# Reading the interface between an antibody Fv and ThiS

The starting design is an antibody Fv set against the thiamine biosynthesis protein ThiS from the Bacteroidota/Chlorobiota group. All structures and binding effects here are computed rather than measured.

Target: MSSPTDSSIPVTVNGDGRTVPEDYPLTELLRDLEIDPDNEDEAAGVAVALNESVVRRQDWEDVRLAEEDSIEIIQAQPGG

Starting design: VH: QITLKESGPTLVKPTQTLTLTCTVSGFSLTDYAIHWIRQPPGKALEWLGVIGFLGRTRYNAAFMSRLTITKDNSKNQVVLTMNNMDPVDTATYYCARLNTEHTGFDYWGQGTLVTVSS VL: DIQMTQSPSSLSASVGDRVTITCKASQDIRDVLAWYQQKPGKAPKLLIYDASSLQTGVPDRFSGSGYGTDFTFTISSLQPEDIATYFCQQSRSHTFTFGQGTKLEIK

A model of the two together, with the target as the first chain:
């Protein structure tokens, strides 16, 4: 199984360094973390920040990762 | 109920360091980003910076050299430190909570007026 | 930074009037814009998020519209309790910025 090594970029996910393909979709990163962005129940309560700015759920599919991006992903506990 | 409250000195001399504490209740600082925003008397609101879910910070470039935001999740406290205060920094300082599903600030503290004067 | 310019800077209207305030962004912000109400001595209160979505608990006489650079905030029938300053705010860019505000008075 081969993938282009020249297309990998460093990012930080929840404070931990990792590498992802160049122009990697945010939605694929979520799937790597076992959050299906197309499943409303799994996506509910998930908060995403890119470089310390919240990414609205409706914008997730428009985001591509760039070198040195800092991504924070948490599942907020529902109120009550 | 969700609340935020700013506390700290209301009078600061020029060149001194301002330290303000935002104490939150009704939610966890691990679930919401907390922002600091100020409003000089009679002027527009100015965004200062943010501390995120996991403690990373981002600052307005205009203030970045003298601004530090920290937090203690177990104490429900977010602390703003601003060095080298000047009379132009006289303003009401707010902490505010960013919503996790859209980018609006859904809860604000009452604000605290900080006057910078000799 | 993205500059937010509001118009008008102040206005006076009668109870029951339709009031319109505009906000122009210096760059495309899509619909990543909020409107706030601020009464004297109080913190801002969120009214509209994502340009047109009404915040929970806000009366439906308040509305917003727009996309890109030109945005409109409307009070369909002005009430006495609507005396306040109204601000737009963008959160599309690295640094969040606010409009200078529109002071609304009842005549």
């Amino acid at each position: 199984m081969s993938s282009p090594t020249d297309s990998s970029i460093p990012v930080t996910v929840n404070g931990d360094g990792r590498t992802v393909p160049e122009d990697y979709p945010l939605t694929e990163l979520l799937r790597d973390l076992e959050i299906d962005p197309d499943n409303e129940d799994e996506a509910a309560g998930v908060a995403v920040a890119l470089n310390e700015s919240v990414v609205r759920r409706q914008d997730w599919e428009d985001v591509r990762l760039a070198e040195e991006d800092s991504i924070e992903i948490i599942q907020a506990q529902p109120g009550g | 109920q969700i609340t935020l409250k700013e506390s700290g000195p209301t009078l600061v001399k020029p060149t001194q360091t301002l330290t303000l504490t935002c104490t939150v209740s009704g939610f966890s600082l691990t679930d919401y980003a907390i922002h600091w925003i100020r409003q000089p008397p009679g002027k527009a609101l100015e965004w200062l910076g943010v501390i995120g879910f996991l403690g990373r910070t981002r600052y307005n470039a205009a203030f970045m050299s003298r601004l530090t935001i920290t937090k203690d999740n177990s104490k429900n406290q977010v602390v703003l430190t601003m060095n080298n205060m000047d009379p132009v920094d006289t303003a009401t300082y707010y902490c505010a909570r960013l919503n996790t599903e859209h980018t609006g600030f859904d809860y604000w503290g009452q604000g605290t007026l900080v006057t910078v004067s000799s | 930074d993205i500059q937010m310019t509001q118009s008008p800077s102040s206005l006076s209207a009668s109870v029951g009037d339709r009031v319109t305030i505009t906000c122009k962004a210096s760059q495309d912000i899509r619909d990543v814009l909020a409107w706030y109400q601020q009464k004297p001595g109080k913190a801002p209160k969120l009214l509209i998020y994502d340009a047109s979505s009404l915040q929970t608990g806000v009366p439906d006489r308040f509305s917003g519209s727009g996309y890109g650079t030109d945005f409109t905030f409307t009070i369909s029938s002005l009430q006495p309790e609507d005396i306040a300053t109204y601000f737009c705010q963008q959160s599309r860019s690295h640094t969040f910025t606010f409009g200078q505000g529109t002071k609304l008075e009842i005549k």

Numbering is sequential along each chain. Binder residues are marked VH or VL, and unmarked residues belong to the target.

VH Phe53 rests on the strand residues Ala47, Ala49, Glu72 and Ile74, while VH Arg56 and VH Arg58 engage the loop around Glu52. VL Asp31 and VL Asp50 form salt bridges with target Arg56. Each mutant is made from, and compared with, the best design so far, called the template.

## 1. VH G55E, R58K and T100N

Modeled together, VH G55E, R58K and T100N appear to impair binding. VH Arg58 hydrogen-bonds to Ser53 and the backbone of Asn51 and Glu52, a network that lysine may struggle to reproduce. The mutant has no reliable pose, so this is only an inference.

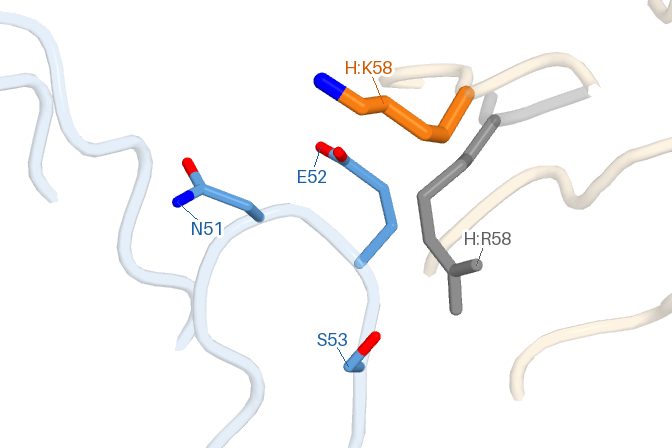
VH R58K beside Asn51, Glu52 and Ser53, with the old side chain gray, the new one orange and target residues blue. Only one of the repeated predictions is pictured each time, with dashes for its possible hydrogen bonds; a bond that most other predictions lack is treated as absent in the text.

## 2. VH D31S, H102D and T103V

With VH D31S, H102D and T103V, the binder is predicted to bind less tightly. In the template, VH Asp31 touches Ala76 and VH Thr103 touches target Arg56, while VH His102 makes only glancing contact. The mutant cannot be placed confidently, leaving the cause open.

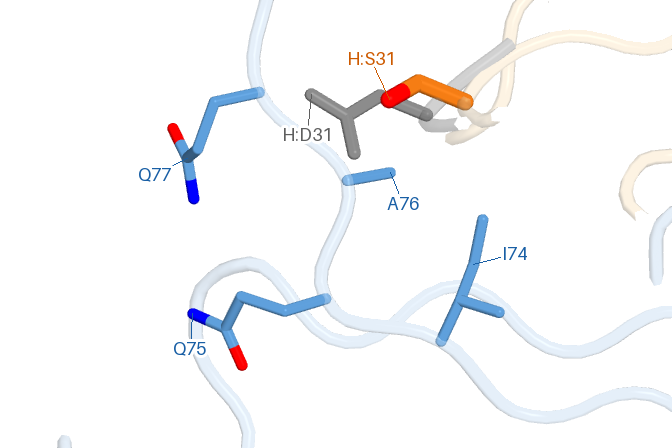
VH D31S near Ala76 and Gln77.

## 3. VH L54Y and R58E, VL S93Y

Compared with the template, VH L54Y and R58E with VL S93Y produce roughly equivalent predicted binding. VH Tyr54 adds contact with Ile74 and hydrogen bonds to Glu72 and Ile73, perhaps offsetting the bonds lost with VH Arg58. VL Tyr93 makes no lasting contact.

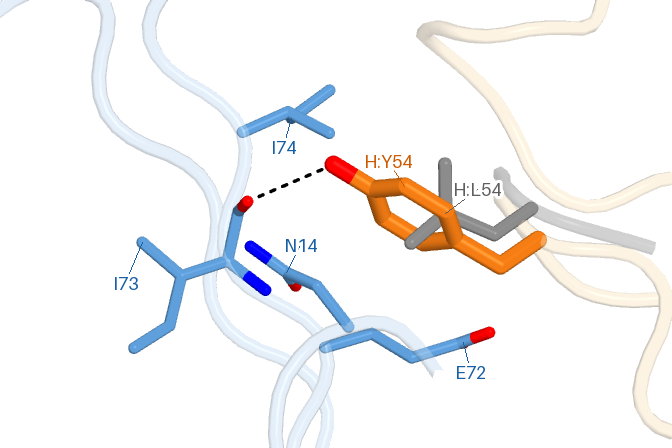
VH L54Y with Asn14, Glu72, Ile73 and Ile74.

## 4. VH L54D, L98A and N99S

Introducing VH L54D, L98A and N99S is expected to leave binding essentially intact. VH Asp54 gains a backbone hydrogen bond to Glu72 but brings like charges together, and VH Ala98 no longer reaches Val54. These effects may cancel.

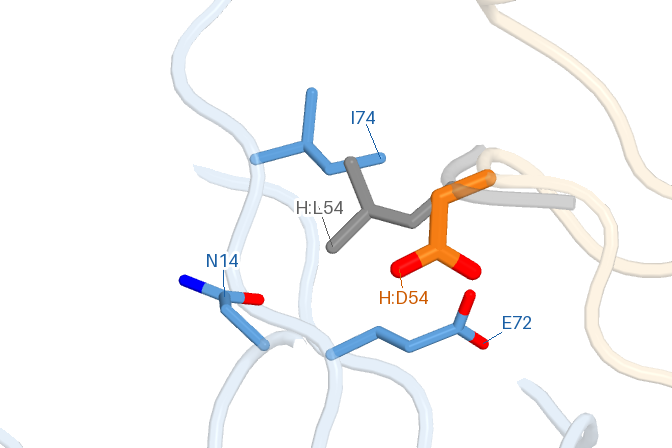
VH L54D with Asn14, Glu72 and Ile74.

## 5. VH T30M, L54Y and T100F

Here VH T30M, L54Y and T100F are modeled, and they appear to weaken binding. No dependable pose emerges. Since mutant 3 accommodates the tyrosine, one suspect is phenylalanine, which may be too bulky where VH Thr100 meets Ala47.

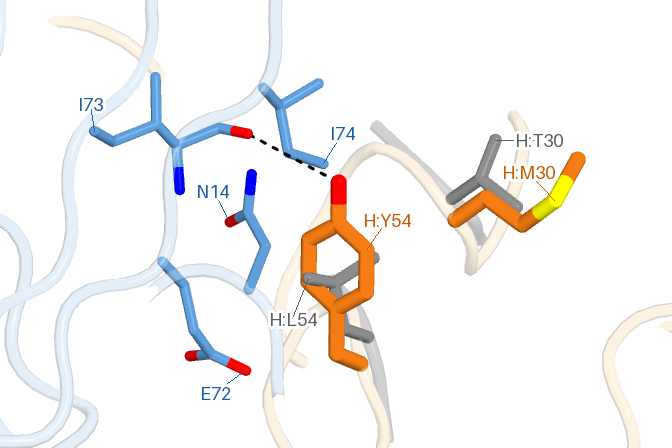
VH L54Y and T30M near Asn14, Glu72 and Ile74.

## 6. VH L54N, VL H94R

With VH L54N and VL H94R, the binder is predicted to hold the target less tightly. Losing leucine's packing against Asn14 and Glu72 could matter, as VL His94 has no stable contact to lose, but the new pose is too uncertain to tell.

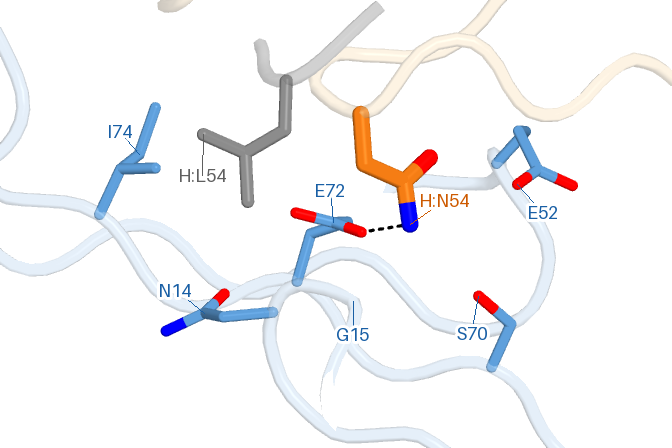
VH L54N near Asn14, Glu52 and Glu72.

## 7. VH L54Y and T100V, VL D50T

Relative to the template, VH L54Y and T100V with VL D50T give looser computed binding. Neutral threonine cannot keep the salt bridge from VL Asp50 to target Arg56, though without a trustworthy pose no single replacement can be blamed.

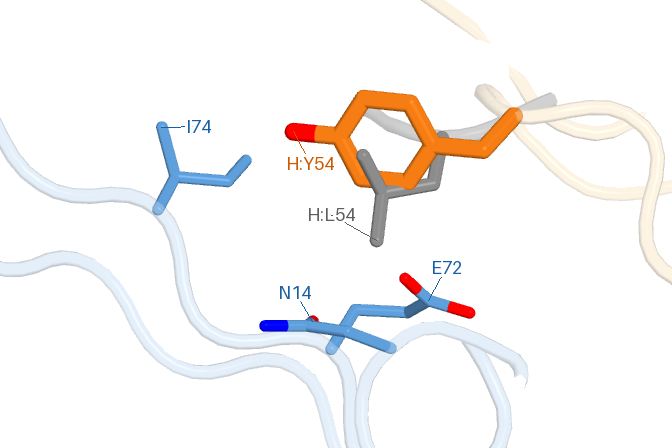
VH L54Y near Asn14, Glu72 and Ile74.

## 8. VH A33L and L54N, VL H94R

Introducing VH A33L and L54N with VL H94R is predicted to raise binding greatly, and this mutant replaces the starting design as template. VH Leu33 reaches Glu52, where alanine has no steady contact. VH Asn54 hydrogen-bonds to Glu72, while VL Arg94 finds no regular partner. Only VH A33L separates this design from mutant 6, so leucine makes the difference in this background, plausibly by filling a gap.

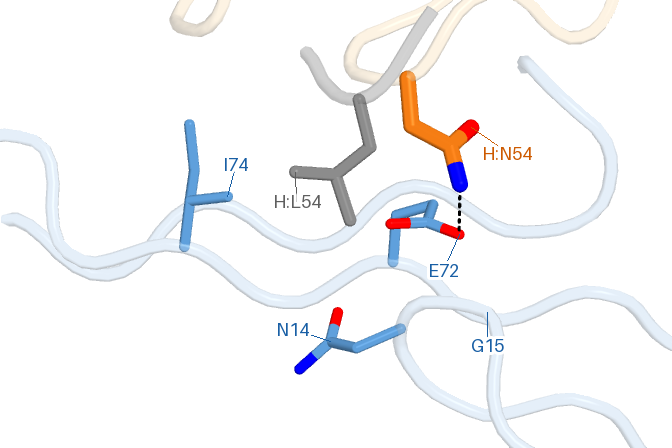
VH L54N with Asn14, Gly15, Glu72 and Ile74.

## 9. VH L33Y and R56H, VL D50S

Modeling VH L33Y and R56H with VL D50S suggests enhanced binding, and all three are carried forward. VH Tyr33 lies against Ala49, Glu52 and Val54 and hydrogen-bonds to Glu72. VH His56 still touches Glu52 without the salt bridge, and VL Ser50 trades the salt bridge to target Arg56 for a hydrogen bond. New bonds from VH Glu101 to Arg57 and VL Asp31 to Gln58 may help compensate.

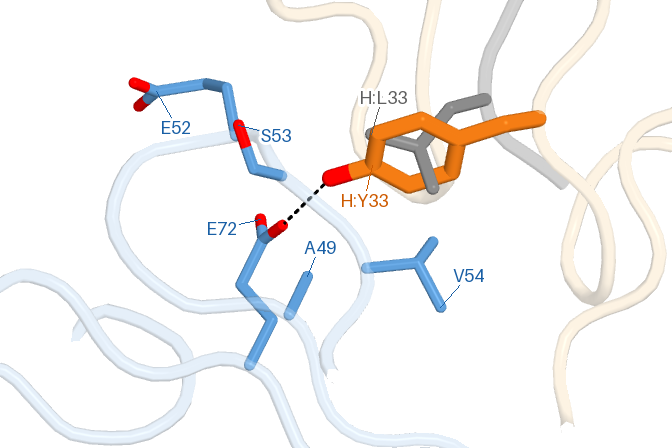
VH L33Y with Ala49, Glu52, Val54 and Glu72.

## 10. VH Y33L and T57S

With VH Y33L and T57S, the binder is predicted to bind more tightly and becomes the template. Local contacts do not explain this: VH Leu33 only grazes Val54, giving up tyrosine's broad contact, and VH position 57 has no steady partner either way. Elsewhere, VH Asn54 switches its hydrogen bond from Glu72 to Glu52, and VH Arg58 settles against Ser53.

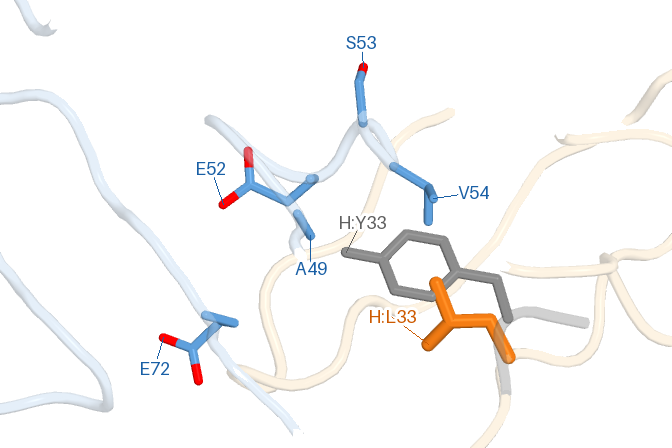
VH Y33L with Ala49, Glu52, Val54 and Glu72.

## 11. VL V32Y, S50D and R94S

Against the template, VL V32Y, S50D and R94S produce far looser predicted binding. VL Asp50 restores its salt bridge and VL Tyr32 hydrogen-bonds to Asp59. However, the template's VL Arg94 now pairs with Glu52 and bonds to Ser53 and the Asn51 backbone. The short serine keeps none of this, which may outweigh the gains.

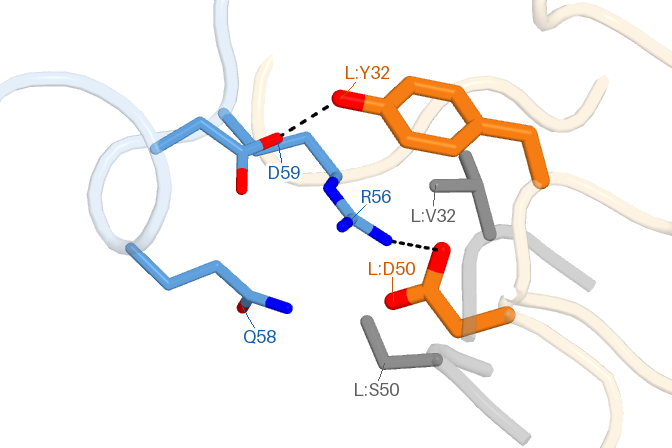
VL S50D and V32Y with target Arg56, Gln58 and Asp59.

## 12. VH L33M, L98R and T100N

Introducing VH L33M, L98R and T100N is expected to lower binding sharply. The template uses VH Leu98 against Val54 and VH Thr100 against Ala47. Arginine and asparagine probably suit these nonpolar partners poorly, although there is no credible pose to check.

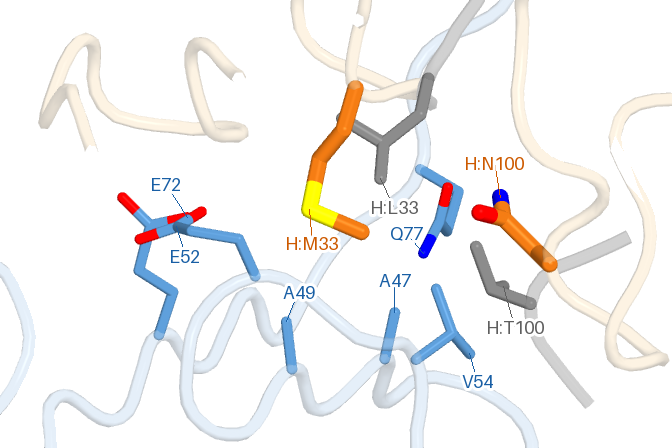
VH L33M and T100N near Ala47, Ala49 and Val54.

## 13. VH T103Q, VL V32Y

The modeled pair is VH T103Q and VL V32Y, and it appears to impair binding severely. Both keep their packing and add hydrogen bonds, to the Val54 backbone and Asp59 respectively. The cost may lie elsewhere: VH Asn54 shifts from Glu52 to Glu72, and VL Arg94 loses its bond to Ser53.

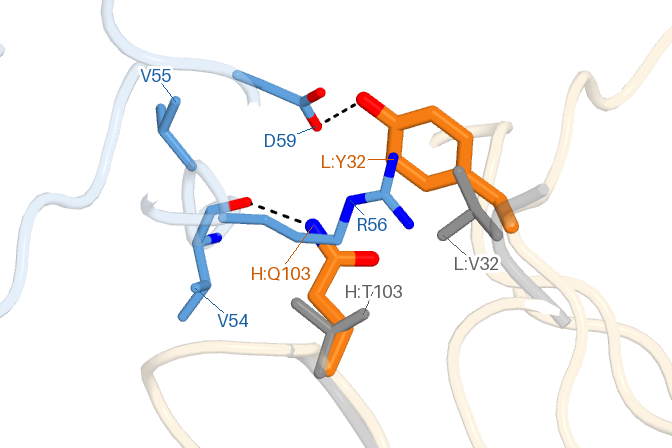
VH T103Q and VL V32Y with target Val54, Arg56 and Asp59.

## 14. VH G26T and E101A, VL R94W

With VH G26T and E101A and VL R94W, the binder is predicted to bind about as tightly, in a different pose. VL Trp94 exchanges arginine's loop contacts for packing against Ala49, Val54 and Ile74 and a hydrogen bond to Glu72. VH Ala101 retains the backbone bond to Arg57 and adds one to Gln58. The template stays.

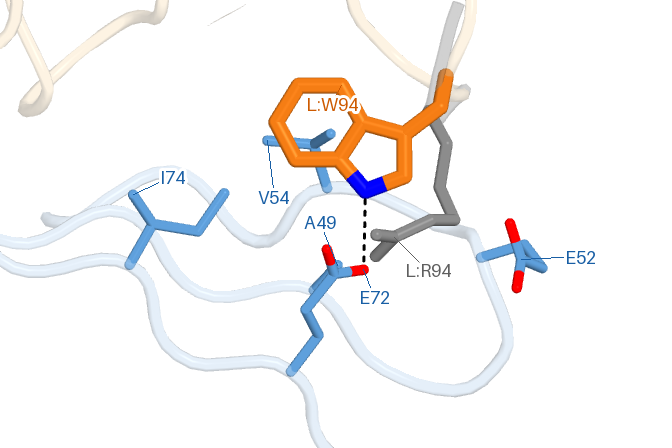
VL R94W with Ala49, Val54, Glu72 and Ile74, the old binder laid onto the new pose.

## 15. VH Y32G and N54T, VL S50R

Compared with the template, VH Y32G and N54T with VL S50R give much weaker computed binding. The pose changes, VH Gly32 loses contact with Ala76, and VH Thr54 lacks the bond to Glu52. VL Arg50 bonds to the Val54 backbone but sits beside target Arg56, where repulsion is likely.

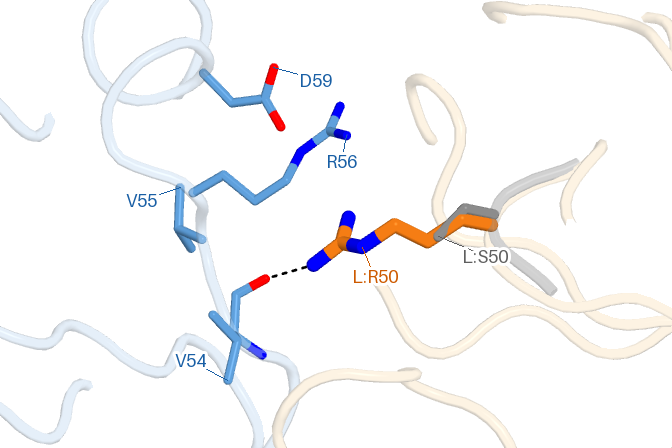
VL S50R with target Val54 and Arg56, the old binder laid onto the new pose.

## 16. VH T30M and D31L

Introducing VH T30M and D31L is predicted to leave binding about the same, so neither is kept. VH position 30 still only brushes Ile74. VH Leu31 preserves contact with Ala76 but drops the hydrogen bond to the Gln77 backbone, suggesting that this bond is dispensable.

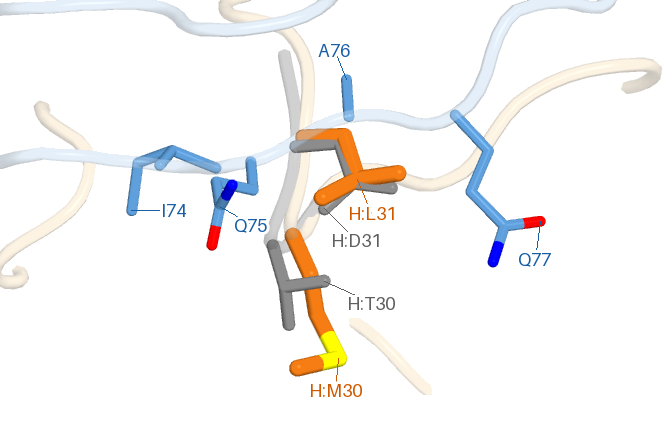
VH D31L and T30M with Ile74, Ala76 and Gln77.

## 17. VH N54R and E101P

When modeled, VH N54R and E101P appear to reduce binding greatly. Proline lacks an amide hydrogen and restricts the backbone, so it may break the main-chain bond to Arg57. Arginine may also crowd Glu52 and Glu72 despite its complementary charge. With the pose unresolved, both explanations are tentative.

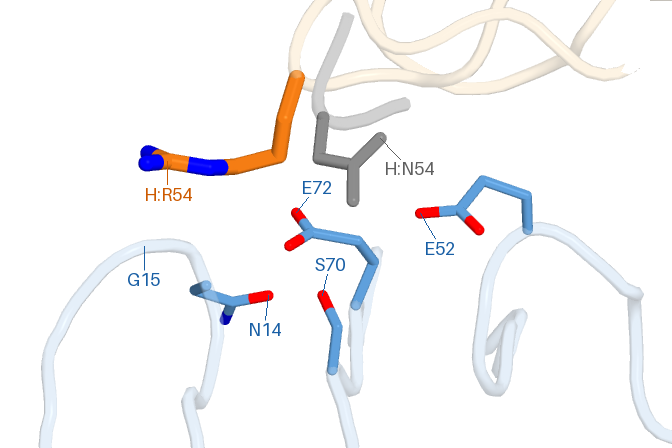
VH N54R near Glu52 and Glu72, the mutant laid onto the template's pose.

## What this target wants from a binder

Mutant 10 is the best overall, with a confidently modeled interface and far better predicted binding than the start. It carries VH A33L, L54N, R56H and T57S, and VL D50S and H94R.

Final design: VH: QITLKESGPTLVKPTQTLTLTCTVSGFSLTDYLIHWIRQPPGKALEWLGVIGFNGHSRYNAAFMSRLTITKDNSKNQVVLTMNNMDPVDTATYYCARLNTEHTGFDYWGQGTLVTVSS VL: DIQMTQSPSSLSASVGDRVTITCKASQDIRDVLAWYQQKPGKAPKLLIYSASSLQTGVPDRFSGSGYGTDFTFTISSLQPEDIATYFCQQSRSRTFTFGQGTKLEIK

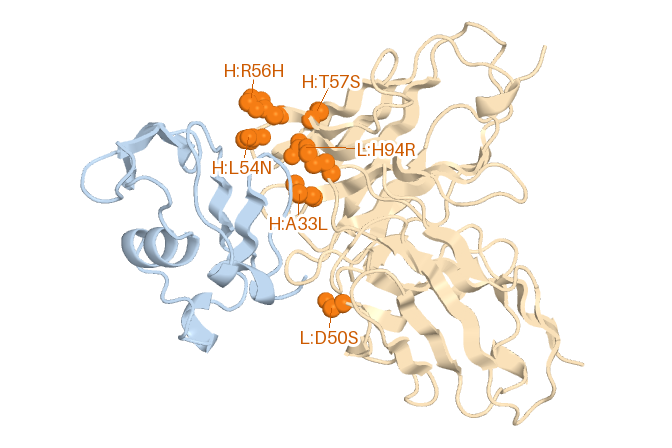
The final complex, with the target pale blue, the binder pale orange and side chains that differ from the start as orange spheres.

The predictions favor hydrogen-bond donors facing the loop from Asn51 to Ser53, here VH Asn54, VH Arg58 and VL Arg94, although a mutant with tryptophan at the last position does comparably in another pose. Nonpolar contact comes from aromatic VH Phe53 on the strands (never varied), VH Tyr32 on Ala76 and VH Leu98 on Val54. Leucine over alanine at VH position 33 is the clearest single preference. Target Arg56 is met by acidic VL Asp31 and the compact VL Val32, VL Ser50 and VH Thr103.

The predictions disfavor designs that replace VH Thr100, put proline at VH position 101, or place tyrosine at VL position 32 or arginine at VL position 50, though each comes with other replacements. Extra hydrogen bonds nearby do not bring better predicted binding in the mutants that also loosen the hold of VH Asn54 and VL Arg94 on the Glu52 loop.